Mutating an antibody against nitrite reductase

The target is nitrite reductase [NAD(P)H] from Planctomycetota, possibly a single domain of it: MNDDEELCVCFHVNRRKVIQYIRVEKPTRVSQLSECFGAGTGCGWCRPFLKQLMEKEHPESVQLPDSETYQNQRRDYRDKVRNIKPRLGP

The starting antibody Fv, numbered sequentially along each chain, is: VH: EVKLEESGGGLVQPGGSMKLSCAASGFTFSDFNMNWVRQSPEKGLEWVAEIGIKPHFYAIYYAESVKERFTILRDDSKSSVYLQMNSLRAEDTGIYYCSRRYAFPSRGLHGGLGVWGAGTTVTVSS VL: DIQMTQSPTSLSASVGETVTITCRTSENILSYLTWYQQKQGKSPQVLVYNANNLLDGVPSRFSGSGSGTQYSLKINSLQPEDFGTYYCQHIYFDPYTFGGGTKLEIK

A model of the two together, with the target as the first chain:
């Protein structure tokens, strides 16, 4: 995933914006990344990666999926589960 | 029918180890984040750990109270999640449930722990 | 960690009454809140997800409301089968903490 490619697809937040927010604002909790243009507040697909970026001393070194794989996996999952109706368990 | 079945609980001495298993059936196991939640009279429900799906590189999360003592594992080929518990303490006593959730806590989808097993009891006692 | 404070801890009410259980959070969880019911000797079950969405099959006398740091579960016209313990939980960022629970007893 390149710096100009979207990490939080729902709000069009790219990797660079998140890393820059972490460096400048020095948040202490992952939930504070919501102040970076709403990162992590939508579908939540990016939350595991936001946590990795927050926990590493050098967030730019965090291994992220390539953008096409990332977006395809997110889309395929969303399409699969939106046809499942939630109901009470057995 | 969607089911989760925990096993492996019992009596164990403080400092001991125990491995819990949870067998899933009736759904595509690899599509769900799997969770362990425990319950005691003193603390009520307490979230313990979560393991994510392959697209998230099986991301793992722990409650601070169990970090470095417990290990959550999943085996998608066996539709199973496990909890390896080491250095057990009296406060780890309780009923251990496995549960599932969607990897999306989206507003249009069920955001909580939607399916629970019946639980397995762990007693840590001298 | 996001602290989840439920009130009341216990509640006694008569059949037909309306009761409200509250859950206050230590930070904004953007309505990523789930309400569970646990009947004696059973595992918990979801009633309400994402603060105000009733799970299919849950009676319409249950409703969830709230946003930000304050959330409520309301039970209209209380029935004998509503007896049990109610928990809130957030599914925002980990850890996914639960409230302390509210034991609902029928008079």
């Amino acid at each position: 995933m390149n710096d100009d490619e979207e990490l939080c697809v729902c709000f069009h937040v790219n990797r660079r914006k998140v890393i820059q927010y972490i460096r400048v604002e020095k948040p202490t909790r992952v939930s504070q990344l919501s102040e970076c243009f709403g990162a992590g507040t939508g579908c939540g697909w990016c939350r595991p990666f936001l946590k990795q970026l927050m926990e590493k001393e050098h967030p730019e070194s965090v291994q992220l999926p390539d953008s096409e794989t990332y977006q395809n996996q997110r889309r395929d999952y969303r399409d699969k589960v939106r046809n499942i109706k939630p109901r009470l368990g057995p | 029918e969607v089911k989760l079945e925990e096993s492996g609980g019992g009596l164990v001495q403080p400092g001991g180890s125990m491995k819990l298993s949870c067998a899933a059936s009736g759904f595509t196991f690899s599509d769900f984040n799997m969770n362990w939640v425990r319950q005691s009279p003193e603390k009520g429900l307490e979230w313990v750990a979560e393991i994510g799906i392959k697209p998230h590189f099986y991301a793992i999360y722990y409650a601070e109270s169990v970090k470095e003592r417990f290990t959550i594992l999943r085996d998608d080929s066996k539709s199973s999640v496990y909890l390896q518990m080491n250095s057990l303490r009296a406060e780890d006593t309780g009923i251990y449930y496995c549960s599932r959730r969607y990897a999306f806590p989206s507003r249009g989808l069920h955001g909580g722990l939607g399916v629970w097993g019946a639980g397995t009891t762990v007693t840590v006692s001298s | 960690d996001i602290q989840m404070t439920q009130s009341p801890t216990s509640l006694s009410a008569s059949v037909g009454e309306t009761v409200t259980i509250t859950c206050r959070t230590s930070e904004n969880i953007l309505s990523y809140l789930t309400w569970y019911q646990q009947k004696q000797g059973k595992s918990p079950q979801v009633l309400v997800y994402n603060a105000n969405n009733l799970l299919d099959g849950v009676p319409s006398r249950f409703s969830g409301s709230g946003s930000g740091t304050q959330y409520s579960l309301k039970i209209n016209s209380l029935q004998p089968e509503d007896f049990g313990t109610y928990y809130c939980q957030h599914i925002y960022f980990d850890p996914y903490t639960f409230g302390g629970g509210t034991k609902l007893e029928i008079k």

All structures and effects on binding here are computational predictions, not measurements.

The light-chain Y32D change is predicted to help binding. In CDR-L1, Tyr32 rests against target Thr41 and hydrogen-bonds to the backbone of Thr41 and Gly42. Aspartate trades these contacts for a salt bridge with target Arg47, suggesting that pairing with this positive charge is worth more. The mutation is kept.

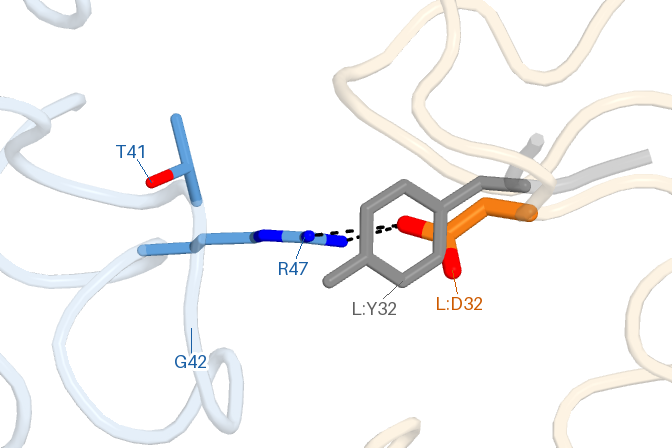
Light-chain Y32D near target Thr41, Gly42 and Arg47, with the old side chain gray, the new one orange and target residues blue. Throughout, dashed lines are the polar contacts of just the one model drawn; a bond that most other predictions lack is treated as absent in the text.

Compared with the best design so far, the mutant carrying heavy-chain D31Q/S106P shows about the same predicted affinity. In CDR-H1, Gln31 keeps a backbone hydrogen bond to target Tyr77 but loses the salt bridge to Lys80. In CDR-H3, Pro106 gives up a backbone hydrogen bond with target Cys43. New contacts from heavy-chain Pro105 and His110 may compensate. Neither mutation is kept.

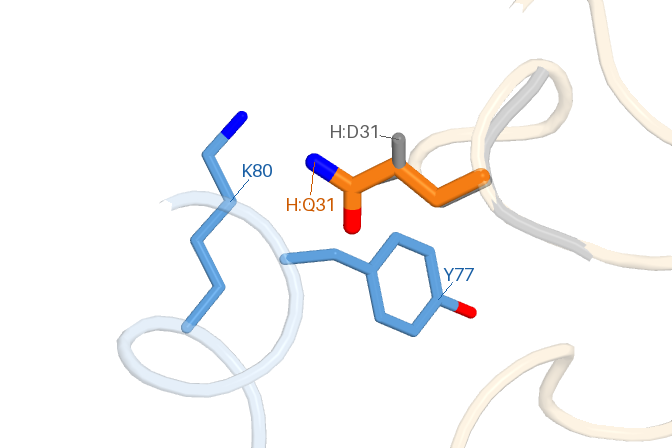
Heavy-chain D31Q with target Tyr77 and Lys80.

Heavy-chain F104I/light-chain Y92F makes the modelled binder stickier toward the target. In CDR-H3, the smaller Ile104 still touches target Cys43, Trp45 and Tyr77 but no longer reaches Arg74 or Arg78. In CDR-L3, Phe92 sheds a hydroxyl and leans on target Thr41 instead of Arg47, while keeping its backbone hydrogen bond to Arg47. Heavy-chain Arg107 also gains a hydrogen bond to the target's Thr41 backbone. Either mutation could be responsible, and both are carried forward.

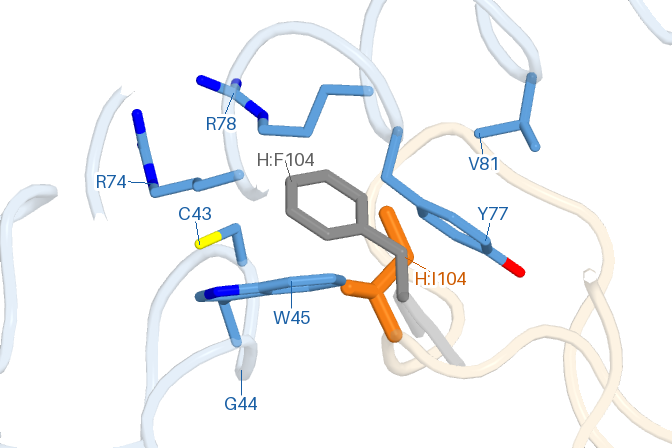
Heavy-chain F104I with target Cys43, Trp45, Arg74, Tyr77 and Arg78.

The heavy-chain F57Y/P105I change is predicted to hurt binding. Tyr57 in CDR-H2 meets target Phe49 and Pro65 just as phenylalanine does. Ile105, however, loses proline's contacts with target Cys43, Gly44 and Arg47 and only grazes Val81. That makes position 105 the likelier cause, though the pair cannot prove it. Both are dropped.

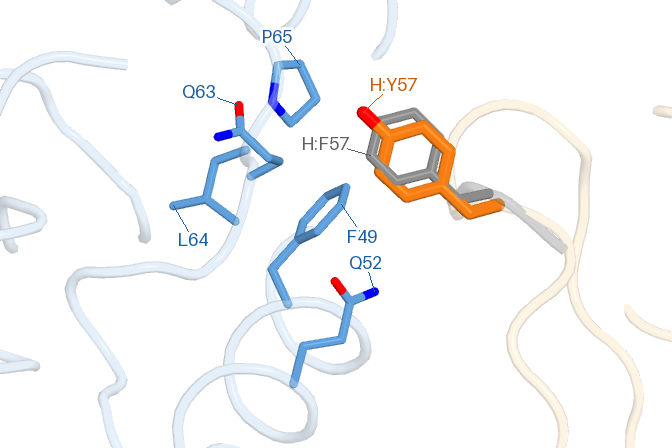
Heavy-chain F57Y with target Phe49 and Pro65.

Against the best design so far, the light-chain D94G mutant shows a large loss of predicted affinity. Asp94 in CDR-L3 forms a salt bridge with target Lys51, whereas glycine makes no lasting contact. Losing the charge pair probably matters, and glycine may also loosen the loop. Asp94 stays.

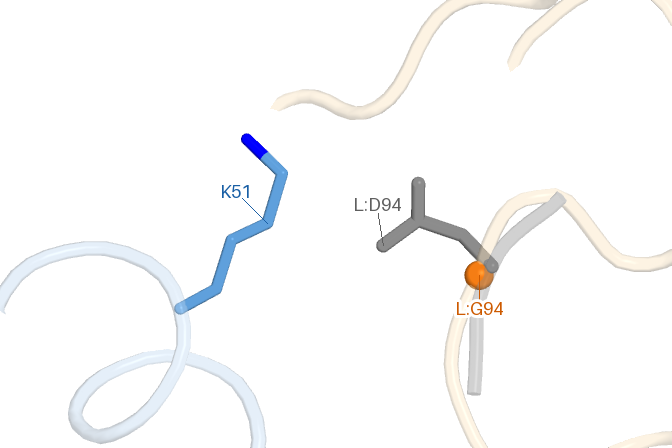
Light-chain D94G with target Lys51.

Heavy-chain D31E/P55F leaves the binder far less sticky in the prediction. Glu31 preserves the salt bridge to target Lys80 but loses the backbone hydrogen bond to Tyr77. In CDR-H2, Phe55 keeps proline's contacts with target Trp45 and Gln73 and adds Phe49, Pro65, Thr69 and Tyr70, while heavy-chain Phe57 loses its hold on target Pro65. Touching more of the target does not guarantee a better fit, and the pair is discarded.

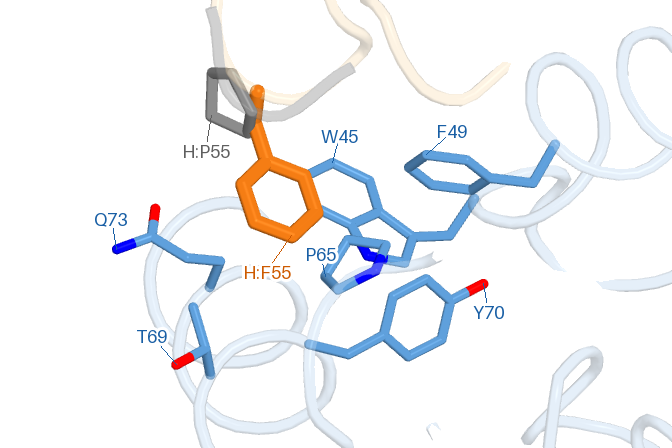
Heavy-chain P55F with target Trp45, Phe49, Pro65, Thr69, Tyr70 and Gln73.

The heavy-chain A103L change is expected to weaken binding. Ala103 in CDR-H3 lies against target Tyr77 and hydrogen-bonds to it through its own backbone. Leucine adds contact with target Val81 but loses that bond, and heavy-chain Pro105 leaves its usual partners. The extra bulk seems to unseat the loop, so alanine stays.

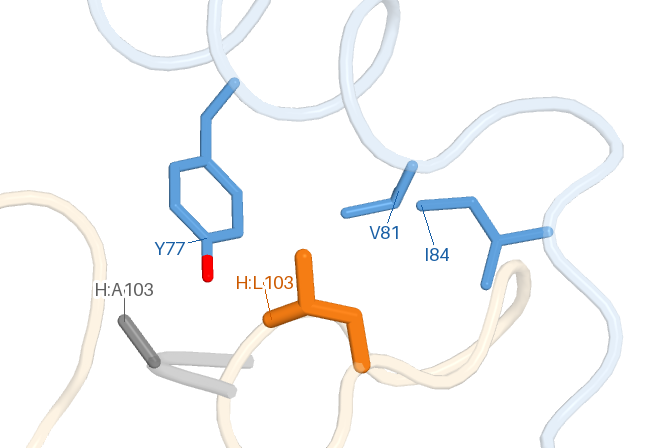
Heavy-chain A103L with target Tyr77, Val81 and Ile84, the old binder laid onto the new pose.

Relative to the best design so far, heavy-chain P105W/light-chain F92Y shows a loss of computed affinity. Trp105 still touches target Cys43 but exchanges Gly44 and Arg47 for Arg74, Arg78 and Val81. The restored Tyr92 hydrogen-bonds to the target's Ser31 backbone and loses contact with Thr41. The two effects cannot be separated, and neither mutation is kept.

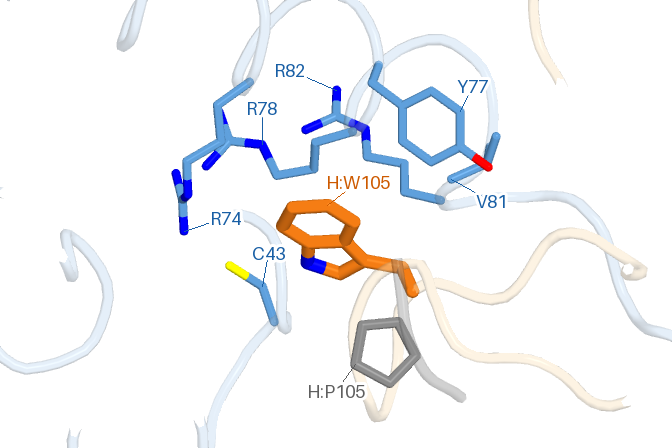
Heavy-chain P105W with target Cys43, Arg74, Arg78 and Val81, the old binder laid onto the new pose.

Heavy-chain Y102Q/I104M renders the modelled binder much less sticky. In CDR-H3, Tyr102 covers the hydrophobic target residues Val81 and Ile84, while the polar Gln102 touches Pro86 instead. Met104 trades isoleucine's packing against target Cys43, Trp45 and Tyr77 for contact with Gly44 and a backbone hydrogen bond to Tyr77. Lost hydrophobic packing is a plausible cause, and both mutations are dropped.

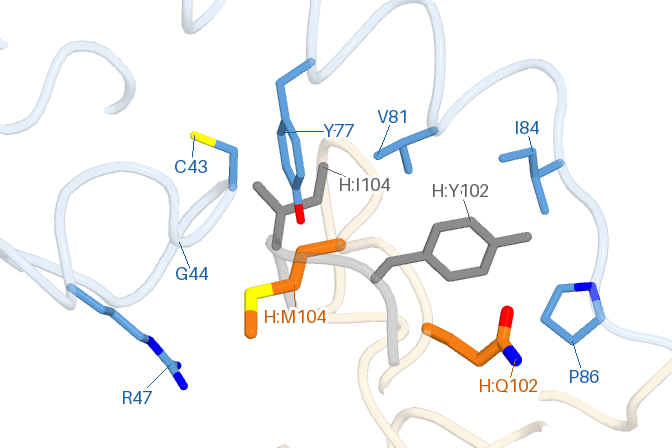
Heavy-chain Y102Q/I104M with target Cys43, Gly44, Tyr77, Val81, Ile84 and Pro86.

The heavy-chain P55L change hurts predicted binding. Leucine touches target Trp45 and Gln73 just as proline does, so the contacts do not explain the result. Proline's ring may help hold CDR-H2 in shape, and it is retained.

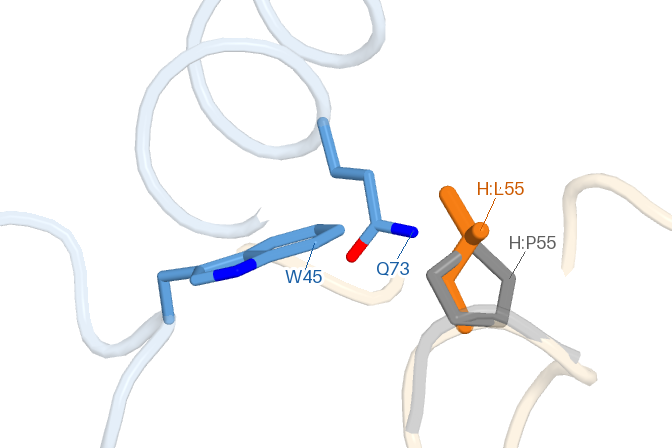
Heavy-chain P55L with target Trp45 and Gln73.

Compared with the best design so far, the light-chain E27V mutant has lower predicted affinity. Glu27 in CDR-L1 forms a salt bridge with target Arg29 and a hydrogen bond with Ser31. Valine's short, nonpolar side chain can make neither, which probably explains the loss. Glu27 stays.

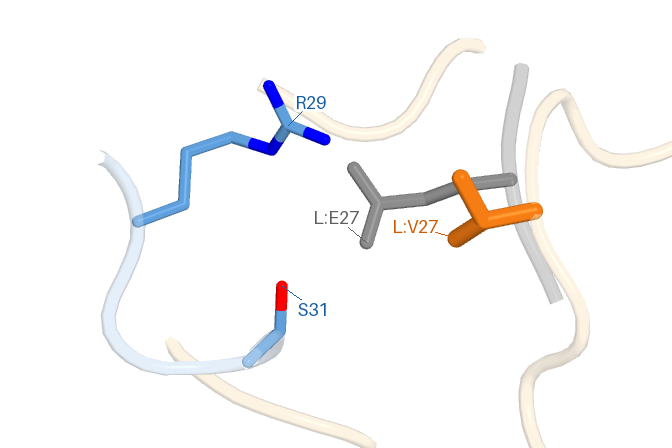
Light-chain E27V with target Arg29 and Ser31.

Heavy-chain P105F is predicted to make the binder far less sticky. The pose shifts, and Phe105 lands on target Arg82, away from Cys43, Gly44 and Arg47. Heavy-chain Arg107 ends up near target Arg47, bringing like charges together. Proline is retained, and the results with isoleucine and tryptophan also fit the idea that its compact ring seats this loop.

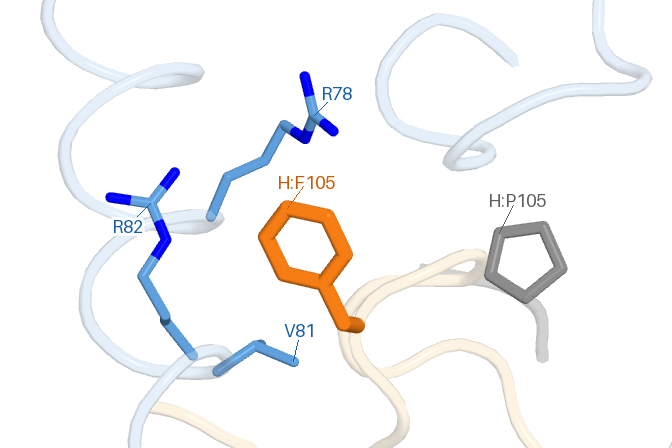
Heavy-chain P105F with target Arg78, Val81 and Arg82, the old binder laid onto the new pose.

The heavy-chain I104F/light-chain E27N change weakens computed binding. Phe104 now touches target Gly44 instead of Cys43, Trp45 and Tyr77, and Asn27 loses glutamate's links to target Arg29 and Ser31. Since replacing Glu27 alone with valine is already costly, this result does not establish that isoleucine beats phenylalanine at 104. Neither mutation is kept.

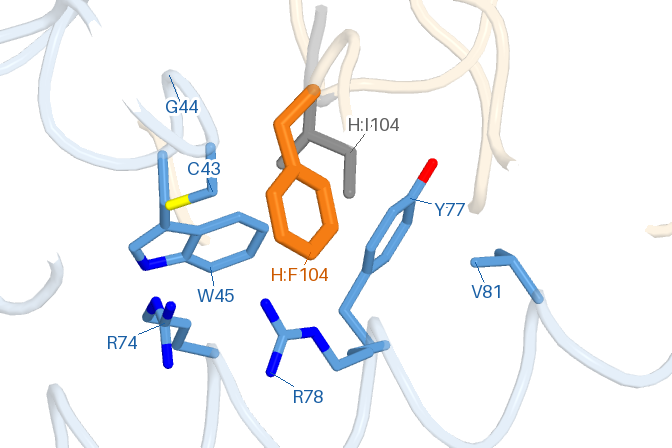
Heavy-chain I104F with target Cys43, Gly44, Trp45 and Tyr77.

Next to the best design so far, the light-chain F92S mutant shows a steep drop in predicted affinity. Phe92 lies against target Ser31 and Thr41 and hydrogen-bonds through its backbone to Arg47, but serine only brushes Arg47. Heavy-chain Pro105 and Arg107 lose contacts too, so the ring may help support CDR-H3. Phe92 stays.

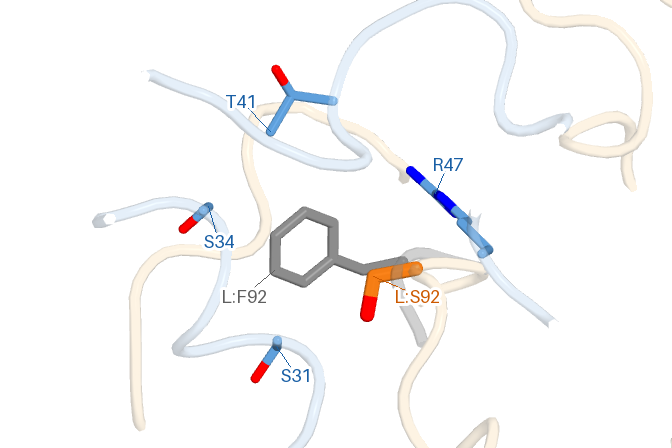
Light-chain F92S with target Ser31, Ser34, Thr41 and Arg47.

Light-chain D32Y makes the modelled binder less sticky. The returning tyrosine hydrogen-bonds to the target's Thr41 backbone and rests against Thr41 and Arg47, but cannot form the salt bridge. This supports the idea that target Arg47 prefers an acidic partner here, and Asp32 is retained.

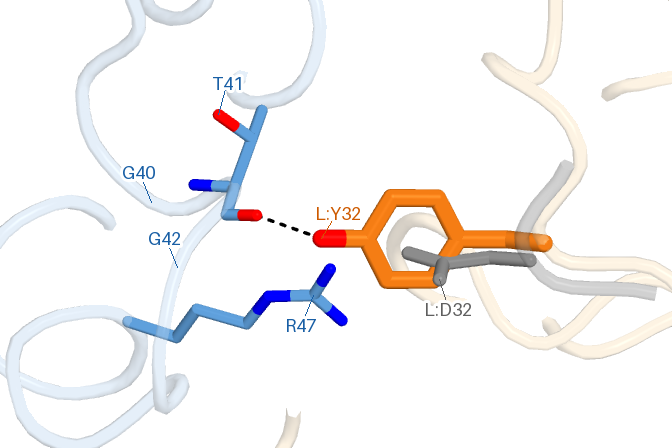
Light-chain D32Y with target Gly40, Thr41, Gly42 and Arg47.

The heavy-chain Y102F/I104P change is predicted to hurt binding badly. Phe102 moves from target Val81 and Ile84 to Pro86, and Pro104 has no stable contact. Heavy-chain Asp31 and Ala103 both lose their backbone hydrogen bonds to target Tyr77. A proline next to Pro105 may distort CDR-H3, though the missing hydroxyl at 102 could contribute. Both are discarded.

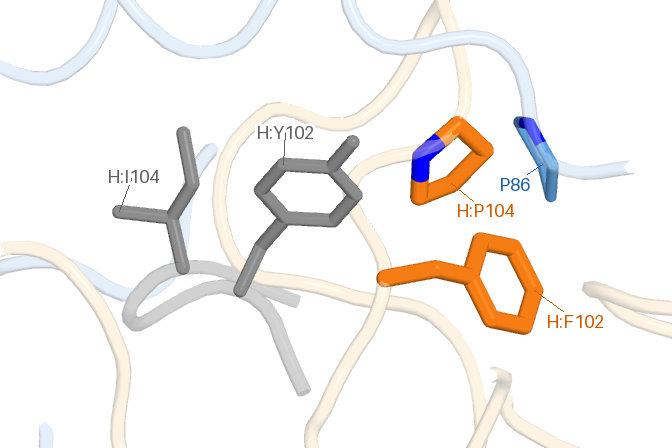
Heavy-chain Y102F/I104P with target Pro86, the old binder laid onto the new pose.

Against the best design so far, heavy-chain I104S/light-chain D56N shows a large loss of expected affinity. The small, polar Ser104 leaves target Cys43, Trp45 and Tyr77 and just skims Val81. In CDR-L2, Asn56 keeps a backbone hydrogen bond with target Leu88 but loses aspartate's contacts with the basic Lys85 and Arg87. Either loss could matter, and the pair is dropped.

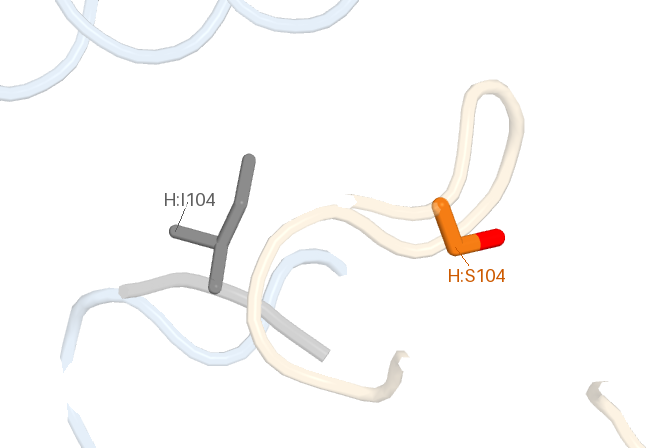
Heavy-chain I104S, the old binder laid onto the new pose, with no target residue close enough to draw.

Light-chain Y49A leaves the binder about as sticky as before in the prediction. This framework tyrosine touches target Pro86, which alanine does not reach. The contact seems dispensable, perhaps because heavy-chain His110 gains a hydrogen bond to the target's Ile84 backbone. The mutation is not kept.

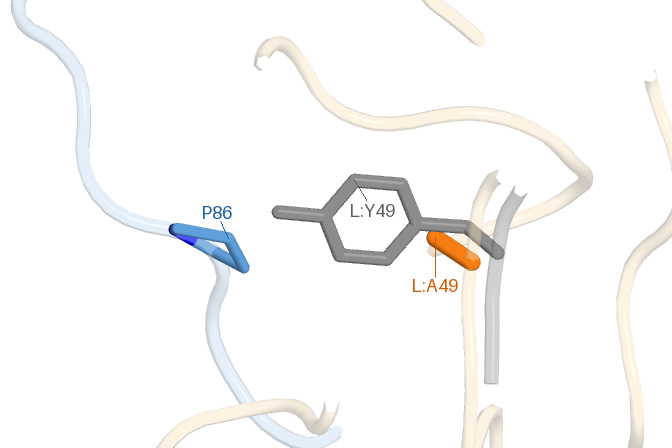
Light-chain Y49A with target Pro86.

The best design overall carries heavy-chain F104I and light-chain Y32D/Y92F. It is predicted to bind better than the start, with moderate confidence in the modelled interface. Its sequence is: VH: EVKLEESGGGLVQPGGSMKLSCAASGFTFSDFNMNWVRQSPEKGLEWVAEIGIKPHFYAIYYAESVKERFTILRDDSKSSVYLQMNSLRAEDTGIYYCSRRYAIPSRGLHGGLGVWGAGTTVTVSS VL: DIQMTQSPTSLSASVGETVTITCRTSENILSDLTWYQQKQGKSPQVLVYNANNLLDGVPSRFSGSGSGTQYSLKINSLQPEDFGTYYCQHIFFDPYTFGGGTKLEIK

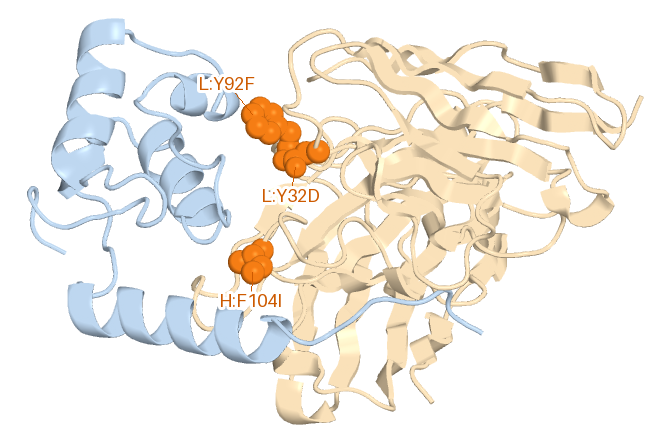
The final complex, with the target pale blue, the binder pale orange and the side chains that differ from the start as orange spheres.

For this target, the predictions favor acidic light-chain residues facing its positive charges: Glu27 for target Arg29, Asp32 for Arg47 and Asp94 for Lys51. They also favor an aromatic ring at light-chain 92, beside target Ser31 and Thr41.

On the heavy chain, they favor a closely fitted CDR-H3, with a small Ala103 against target Tyr77 and Pro105 against Cys43, Gly44 and Arg47, along with Pro55 of CDR-H2 beside target Trp45. Heavy-chain Tyr102 and the hydrophobic Ile104 appear to suit the target's nonpolar surface, although that evidence comes only from paired mutations.

The predictions argue against removing those light-chain charges, shrinking light-chain 92 to serine, or adding bulk at heavy-chain 55, 103 or 105, even when a larger side chain reaches more of the target.